Mutating a nanobody against a Chryseobacterium DUF6584 family protein

The target, a DUF6584 family protein from Chryseobacterium: MGTIFYRIEKDLKAGRKKKACDRLRNLINEFPDDLSLRDKLAQIYYDSGFKDEAGKFWILSEPQNFEMKEAIEMYRNSLSYSGNAILKDIVFRGDKTQLSEYAKNILKQLETDSFKKTKHIPDFKRKQREKGN

The starting binder, a nanobody of 114 residues: QVQLVESGGGLVQVGGSLRLSCVVSGSIFSESEVGWYRQAPGKRREMVADIQPGGKEFYAGSVKGRFTISRDNAKKTSYLQMNNVKPEDTGVYYCRLANVDEYWGQGTQVTVSS

Modelled complex:
Amino acid sequence: MGTIFYRIEKDLKAGRKKKACDRLRNLINEFPDDLSLRDKLAQIYYDSGFKDEAGKFWILSEPQNFEMKEAIEMYRNSLSYSGNAILKDIVFRGDKTQLSEYAKNILKQLETDSFKKTKHIPDFKRKQREKGN
Amino acid sequence: QVQLVESGGGLVQVGGSLRLSCVVSGSIFSESEVGWYRQAPGKRREMVADIQPGGKEFYAGSVKGRFTISRDNAKKTSYLQMNNVKPEDTGVYYCRLANVDEYWGQGTQVTVSS
Repeated sequence: MGTIFYRIEKDLKAGRKKKACDRLRNLINEFPDDLSLRDKLAQIYYDSGFKDEAGKFWILSEPQNFEMKEAIEMYRNSLSYSGNAILKDIVFRGDKTQLSEYAKNILKQLETDSFKKTKHIPDFKRKQREKGN
Repeated sequence: QVQLVESGGGLVQVGGSLRLSCVVSGSIFSESEVGWYRQAPGKRREMVADIQPGGKEFYAGSVKGRFTISRDNAKKTSYLQMNNVKPEDTGVYYCRLANVDEYWGQGTQVTVSS
């Protein structure tokens, strides 16, 4: 983890934003429960002017500043506050039991809304096993 | 079933103060975030301040240090205290309640005169 974050920071300093994003996407696929990876990717999108995409990757994170709050709200609004649409777009594949209480509550709110409005809760396949666990 | 009623708008002199109120009818207030937004003529509606169910506050840079958002769960009311107002603060101020759904008030006009 520490070494890969150093590489990401090096890529960002060198102006290689696409490469830094690709590294973060690969890490998110490998460690879907580590929301700090999503937070880093969201920050890159935000700094690049893509506030809706930043909001997508920050949606499970408790807002720490106005920028995060604004981006998350723009994202939710872009999908009409539809729990079903948001769940289908973020496609969370991780183990919900590994998430913070805040993130668990956000997912529960989205699932509750999805069921209320569509009678369905999107279900995505989980990883069969984790490396080294 | 959920209704939001803003009040407290009006004419205020530059450097003055004004307090806006948003009273919510409905049981979901205490679990909802409350936002205050404003819209000046010819501009998009913008978020000014937000307060979470747990009380954490967020402010746009343009109002930070001058405006204070608060909530009283027992009264189902949010307040926006506007201090040291500037001409740029002129506009219609809207209260927004959000949880799984969003609700908006009708808006209250604030006019800052020199």

Residues are numbered sequentially along each chain, without an antibody numbering scheme. The site on the target ran from a loop at Pro63 to Asn65 into a helix bearing Phe66, Lys69, Glu70, Glu73 and Arg76. It also took in the loop residue Tyr81 and a helical stretch from Gln109 to Lys117. The nanobody met this surface with its binding loops, CDR1, CDR2 and CDR3, and part of its framework. All structures were predicted, and all changes in binding were computed from them rather than measured. Each round mutated the best nanobody so far, called the parent.

Round 1. F58H replaced a CDR2 phenylalanine that rested against target Pro63, Asn65, Phe66 and Lys69. Computed binding fell sharply, and the starting design remained the parent. The mutant could not be placed reliably on the target. Histidine is smaller and more polar, and probably made a poor substitute for a broad hydrophobic ring.

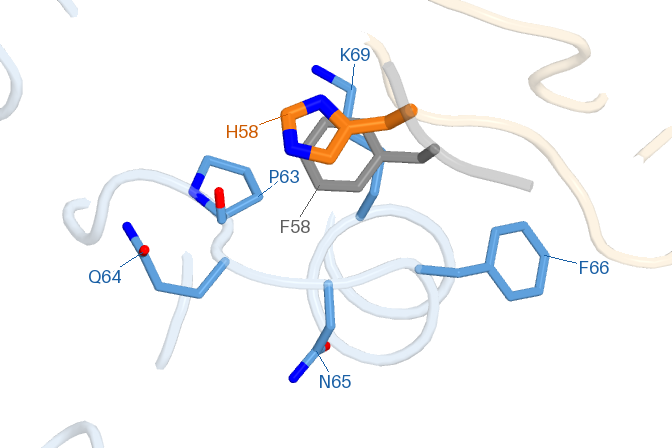
F58H beside target Pro63, Asn65, Phe66 and Lys69, with the old side chain gray, the new one orange and target residues blue. The close-ups each come from a single predicted structure, whose polar contacts are dashed; the text counts only contacts that most of the models share.

Round 2. E102A shortened a CDR3 glutamate that lay against target Tyr81. The mutation was predicted to improve binding and was carried forward. Ala102 still touched Tyr81. The glutamate had formed no salt bridge with the target, so the gain may have come from shedding an unpaired charge, which is costly to shield from water.

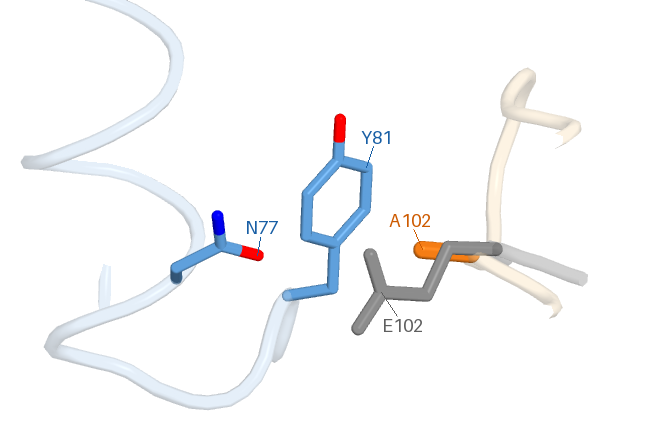
E102A near target Asn77 and Tyr81.

Round 3. R96Y changed a CDR3 arginine that formed a salt bridge with target Glu73 and a hydrogen bond to Tyr81, while lying near the like charge of Lys69. Computed binding went down, and the mutation was dropped. Tyr96 only grazed Glu73, although binder Met47 gained contact with target Glu70. The lost polar bonds probably outweighed any relief from repulsion.

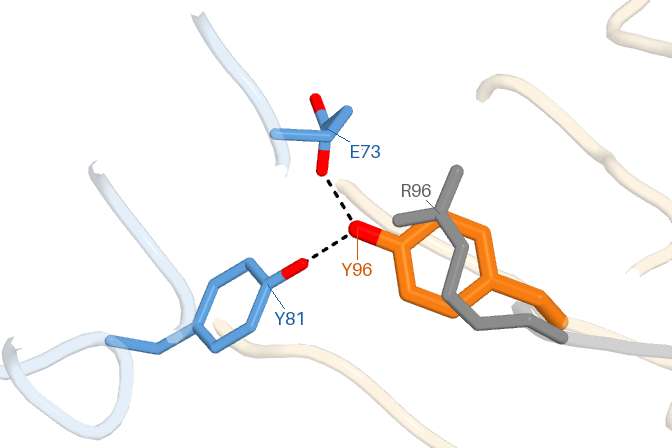
R96Y with target Glu73 and Tyr81.

Round 4. Q52E put a negative charge on a CDR2 residue that had scarcely reached target Lys69. Computed binding went up, and the parent now carried Q52E+E102A. Glu52 lay against Lys69 and formed a salt bridge with it, while binder Met47 picked up target Glu70. The new charge pair apparently more than paid for the nearness of target Glu62.

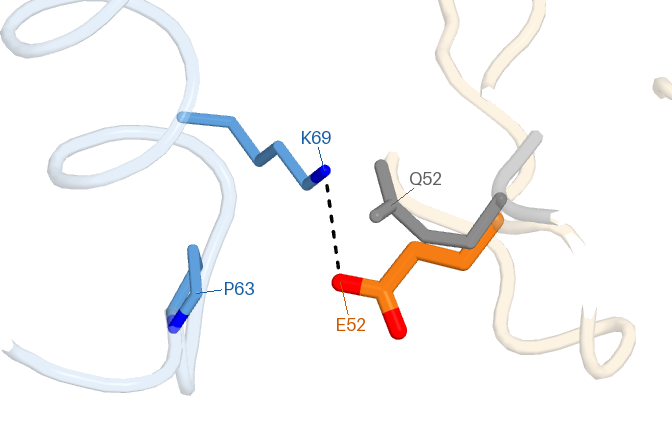
Q52E with target Pro63 and Lys69.

Round 5. D50Y+Y59L altered CDR2, where Asp50 formed a salt bridge with target Lys69 and Tyr59 brushed target Phe66. The pair was predicted to impair binding greatly and was discarded. Tyr50 touched Lys69 and hydrogen-bonded to target Glu73, but the salt bridge was gone, and binder Met47 and Glu52 no longer packed against the lysine. Leu59 stayed peripheral. A bulky ring disturbing the surroundings of Lys69 was a plausible cause, though this round alone could not separate the mutations.

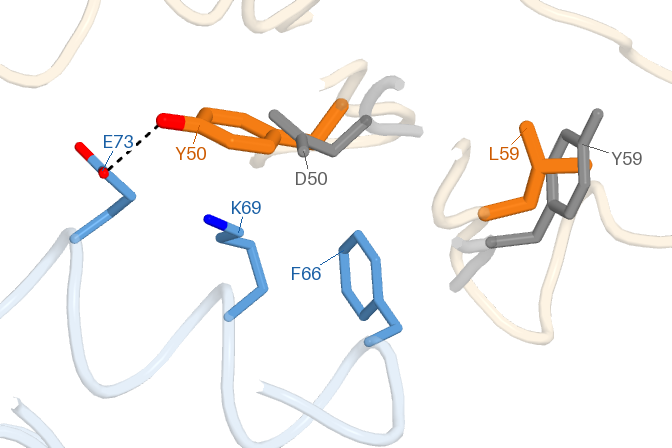
D50Y+Y59L with target Phe66, Lys69 and Glu73.

Round 6. E33W+F58Q replaced both the CDR1 glutamate paired with target Lys69 and the CDR2 ring lying on target Pro63, Asn65, Phe66 and Lys69. Computed binding dropped steeply, so the parent stood. No dependable model of the complex emerged. Losing the charge, losing the ring or adding tryptophan's bulk could each have contributed.

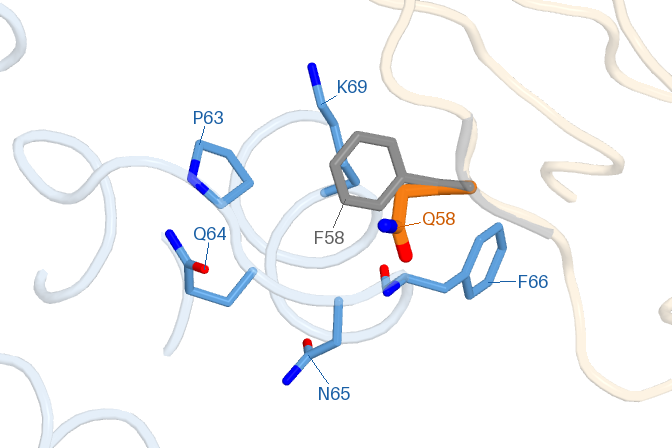
F58Q, with the variant laid onto the parent's pose, beside target Pro63, Asn65, Phe66 and Lys69.

Round 7. E52K+R96Y changed Glu52, the partner of target Lys69, and Arg96, which bonded to target Glu73 and Tyr81. The combination was predicted to impair binding severely and was not kept. Its placement on the target was uncertain. R96Y had already been unfavorable alone, and a positive charge facing Lys69 probably added to the damage.

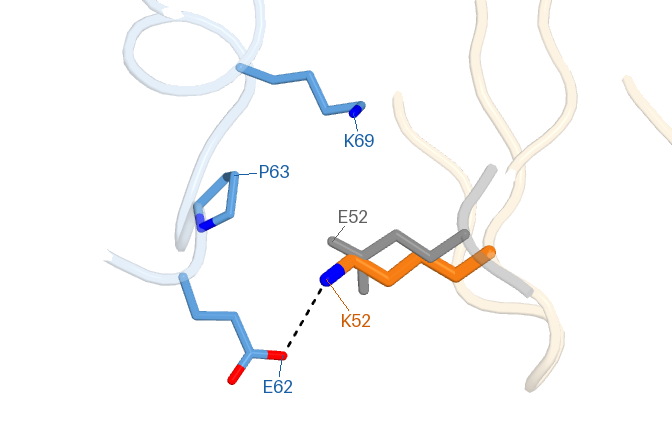
E52K near target Glu62, Pro63 and Lys69.

Round 8. E33Y exchanged the CDR1 glutamate that bridged to target Lys69 for a neutral aromatic residue. Computed binding went far down, leaving the parent in place. The model was too uncertain to show new contacts. With Phe58 intact this time, the result suggested that binder position 33 needed a negative charge, a modest size or both.

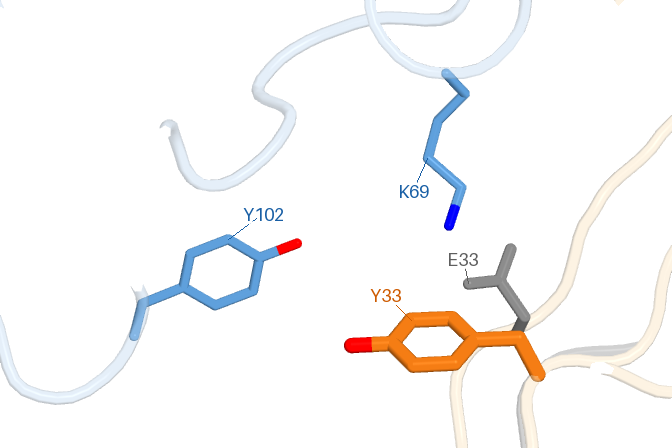
E33Y with target Lys69 and Tyr102.

Round 9. D101F replaced a CDR3 aspartate that formed a salt bridge with target Lys117 while sitting close to the like charge of Asp113. It was predicted to impair binding heavily and was set aside. Phe101 lay against Asp113, and binder Arg96 and Val100 gained packing against target Tyr81 and Leu110, respectively, while Met47 lost target Glu70. The added packing apparently could not replace the charge pair with Lys117.

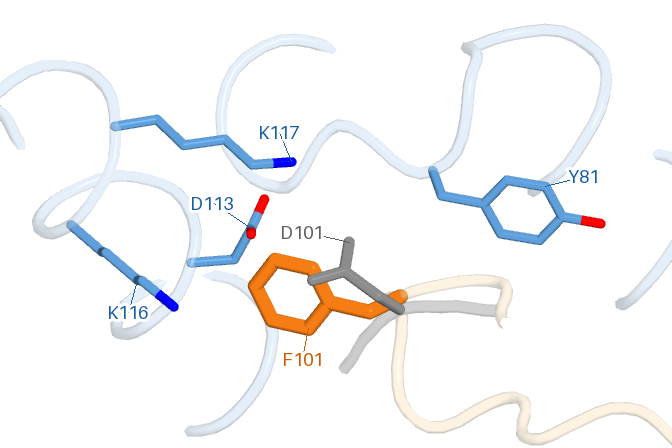
D101F among target Tyr81, Asp113, Lys116 and Lys117.

Round 10. F58R put arginine in place of the CDR2 ring that covered target Pro63, Asn65, Phe66 and Lys69. Computed binding fell a long way, and the parent was retained. No trustworthy bound arrangement was found. A flexible, positive side chain probably suited neither the nonpolar surfaces of Pro63 and Phe66 nor the charge of Lys69.

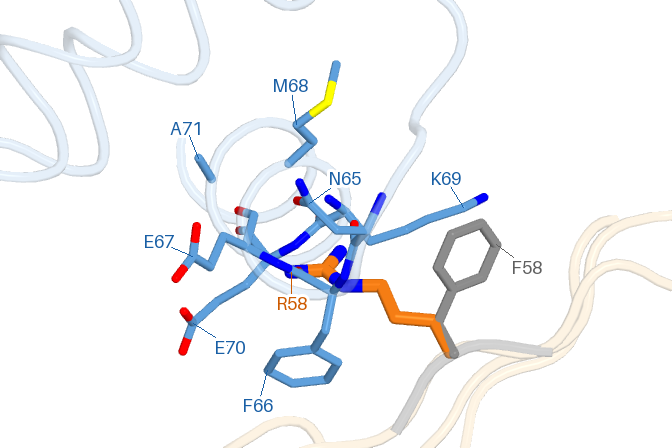
F58R, with the variant laid onto the parent's pose, beside target Asn65, Phe66, Lys69 and Glu70.

Round 11. D50E lengthened, by one methylene group, the CDR2 aspartate paired with target Lys69. The mutation was predicted to impair binding greatly and was rejected. Glu50 kept the salt bridge, but binder Lys56 lost its hydrogen bond to the backbone of target Pro63, and Phe58 lost its contact with that proline. The extra length may have shifted CDR2 away from the target loop, so keeping the charge was not enough.

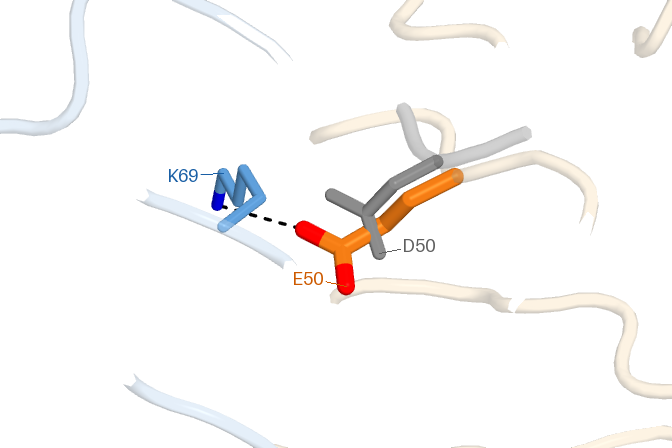
D50E beside target Lys69.

Round 12. Y59L, now alone, changed the CDR2 tyrosine that lightly touched target Phe66. Computed binding was essentially unchanged, and the parent kept its tyrosine. Leu59 made similarly faint contact. Because the parent was the same as in round 5, this pointed to D50Y as the main source of that earlier loss.

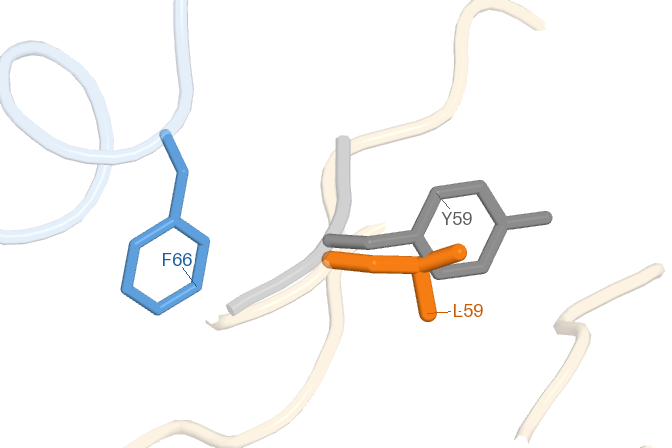
Y59L beside target Phe66.

Round 13. E33D+V100T shortened the CDR1 acid paired with target Lys69 and made a CDR3 valine more polar. Val100 had rested on target Gln109 and Asp113, with a backbone hydrogen bond to Arg76. The pair was predicted to improve binding, and both mutations joined Q52E+E102A in the parent. Asp33 kept the salt bridge, Thr100 only skimmed the target, and binder Arg96 lost its hydrogen bond to target Tyr81. These contacts did not explain the gain, and neither mutation could be credited alone.

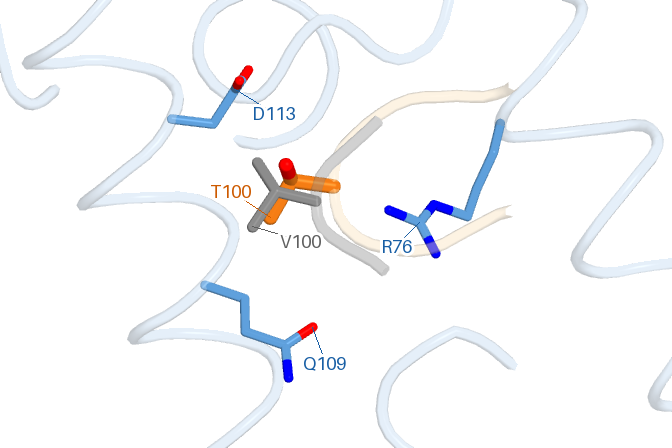
V100T with target Arg76, Gln109 and Asp113.

Round 14. T100E+D101W changed neighbors in CDR3: Thr100, in light contact with target Arg76, Tyr81, Gln109 and Asp113, and Asp101, paired with target Lys117. Computed binding went down sharply, and neither was kept. Glu100 brought a like charge close to Asp113, while Trp101 lay on Lys117 with no salt bridge. The result echoed D101F, although either mutation could have been responsible.

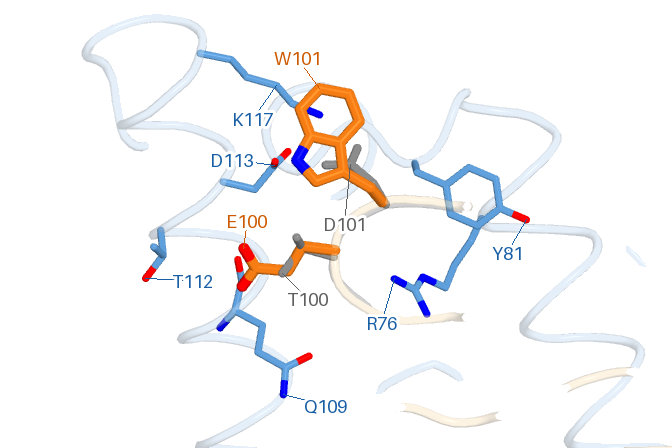
T100E+D101W with target Arg76, Tyr81, Gln109, Asp113 and Lys117.

Round 15. F58D substituted a short acid for the CDR2 ring against target Pro63, Asn65, Phe66 and Lys69. It was predicted to impair binding severely, so the parent stayed. The complex could not be modelled with confidence. Although acids elsewhere paired well with Lys69, this position seemed to need nonpolar surface.

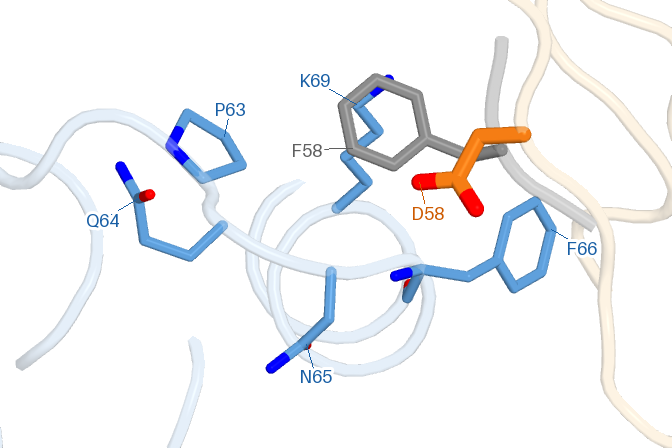
F58D with target Pro63, Asn65, Phe66 and Lys69.

Round 16. Y59R+A102Q changed the CDR2 tyrosine at the edge of target Phe66 and the CDR3 alanine against target Tyr81. Computed binding held about level, and the pair was not adopted. Arg59 hardly touched Phe66, while Gln102 kept the Tyr81 contact and added a hydrogen bond to target Asn77. Tolerance of glutamine fitted the idea that charge, more than size, had been the drawback of Glu102, though the two mutations could have offset each other.

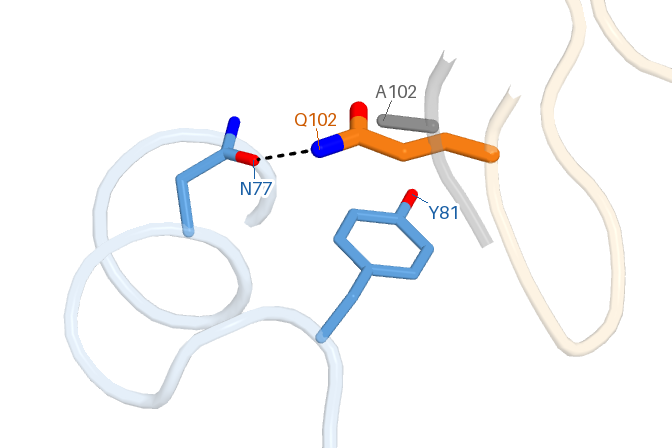
A102Q near target Asn77 and Tyr81.

Round 17. F58G removed the CDR2 side chain that spanned target Pro63, Asn65, Phe66 and Lys69. Computed binding dropped steeply, and the mutation was discarded. No reliable placement was obtained. Glycine presumably left the patch uncovered and may also have loosened the nanobody's backbone.

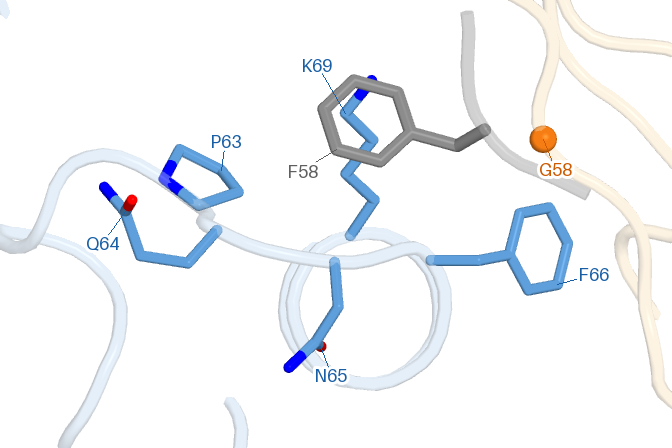
F58G with target Pro63, Asn65, Phe66 and Lys69.

Round 18. Y59L+N99S altered Tyr59, in glancing contact with target Phe66, and CDR3 Asn99, whose backbone hydrogen-bonded to target Arg76. Predicted binding stayed about the same, and the parent was retained. Leu59 remained marginal and Ser99 preserved the hydrogen bond, probably because a backbone bond depends little on the side chain.

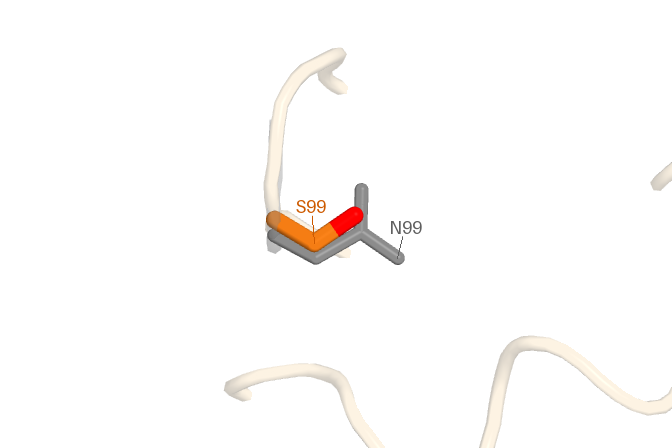
N99S, with no target residue close enough to be drawn.

The best design was the parent established in round 13, carrying E33D+Q52E+V100T+E102A. Its computed binding was far better than that of the starting nanobody, and its interface was predicted with confidence.

Its sequence: QVQLVESGGGLVQVGGSLRLSCVVSGSIFSESDVGWYRQAPGKRREMVADIEPGGKEFYAGSVKGRFTISRDNAKKTSYLQMNNVKPEDTGVYYCRLANTDAYWGQGTQVTVSS

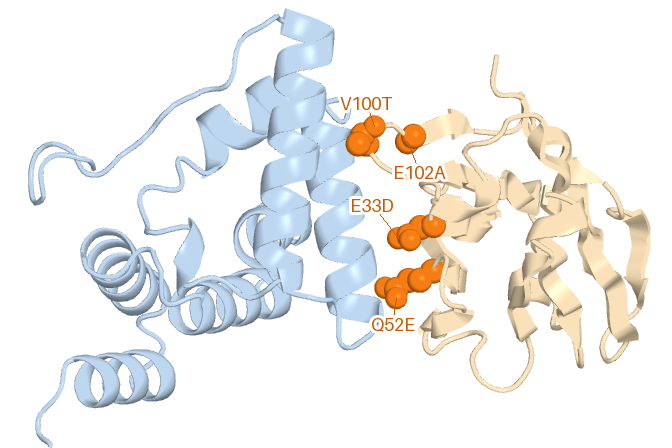
The whole final complex, with the target pale blue, the binder pale orange and the side chains that differ from the start as orange spheres.

Against this target, the predictions favored acidic side chains gathered around target Lys69, supplied by binder Asp33, Asp50 and Glu52. Fit mattered alongside charge: position 33 accepted either acid, whereas position 50 favored the short aspartate. Next to them, binder Phe58 provided a hydrophobic ring over target Pro63, Asn65, Phe66 and Lys69, and every variant lacking it fared far worse. In CDR3, the predictions favored Arg96 opposite target Glu73, Asp101 opposite target Lys117, and an uncharged residue at position 102 against target Tyr81.

Binder positions 59 and 99 tolerated the substitutions tried. The changes to avoid, by these predictions, were trading a salt-bridging residue for an aromatic one, lengthening Asp50, replacing Phe58 with a polar, charged or tiny residue, and probably adding positive charge near target Lys69.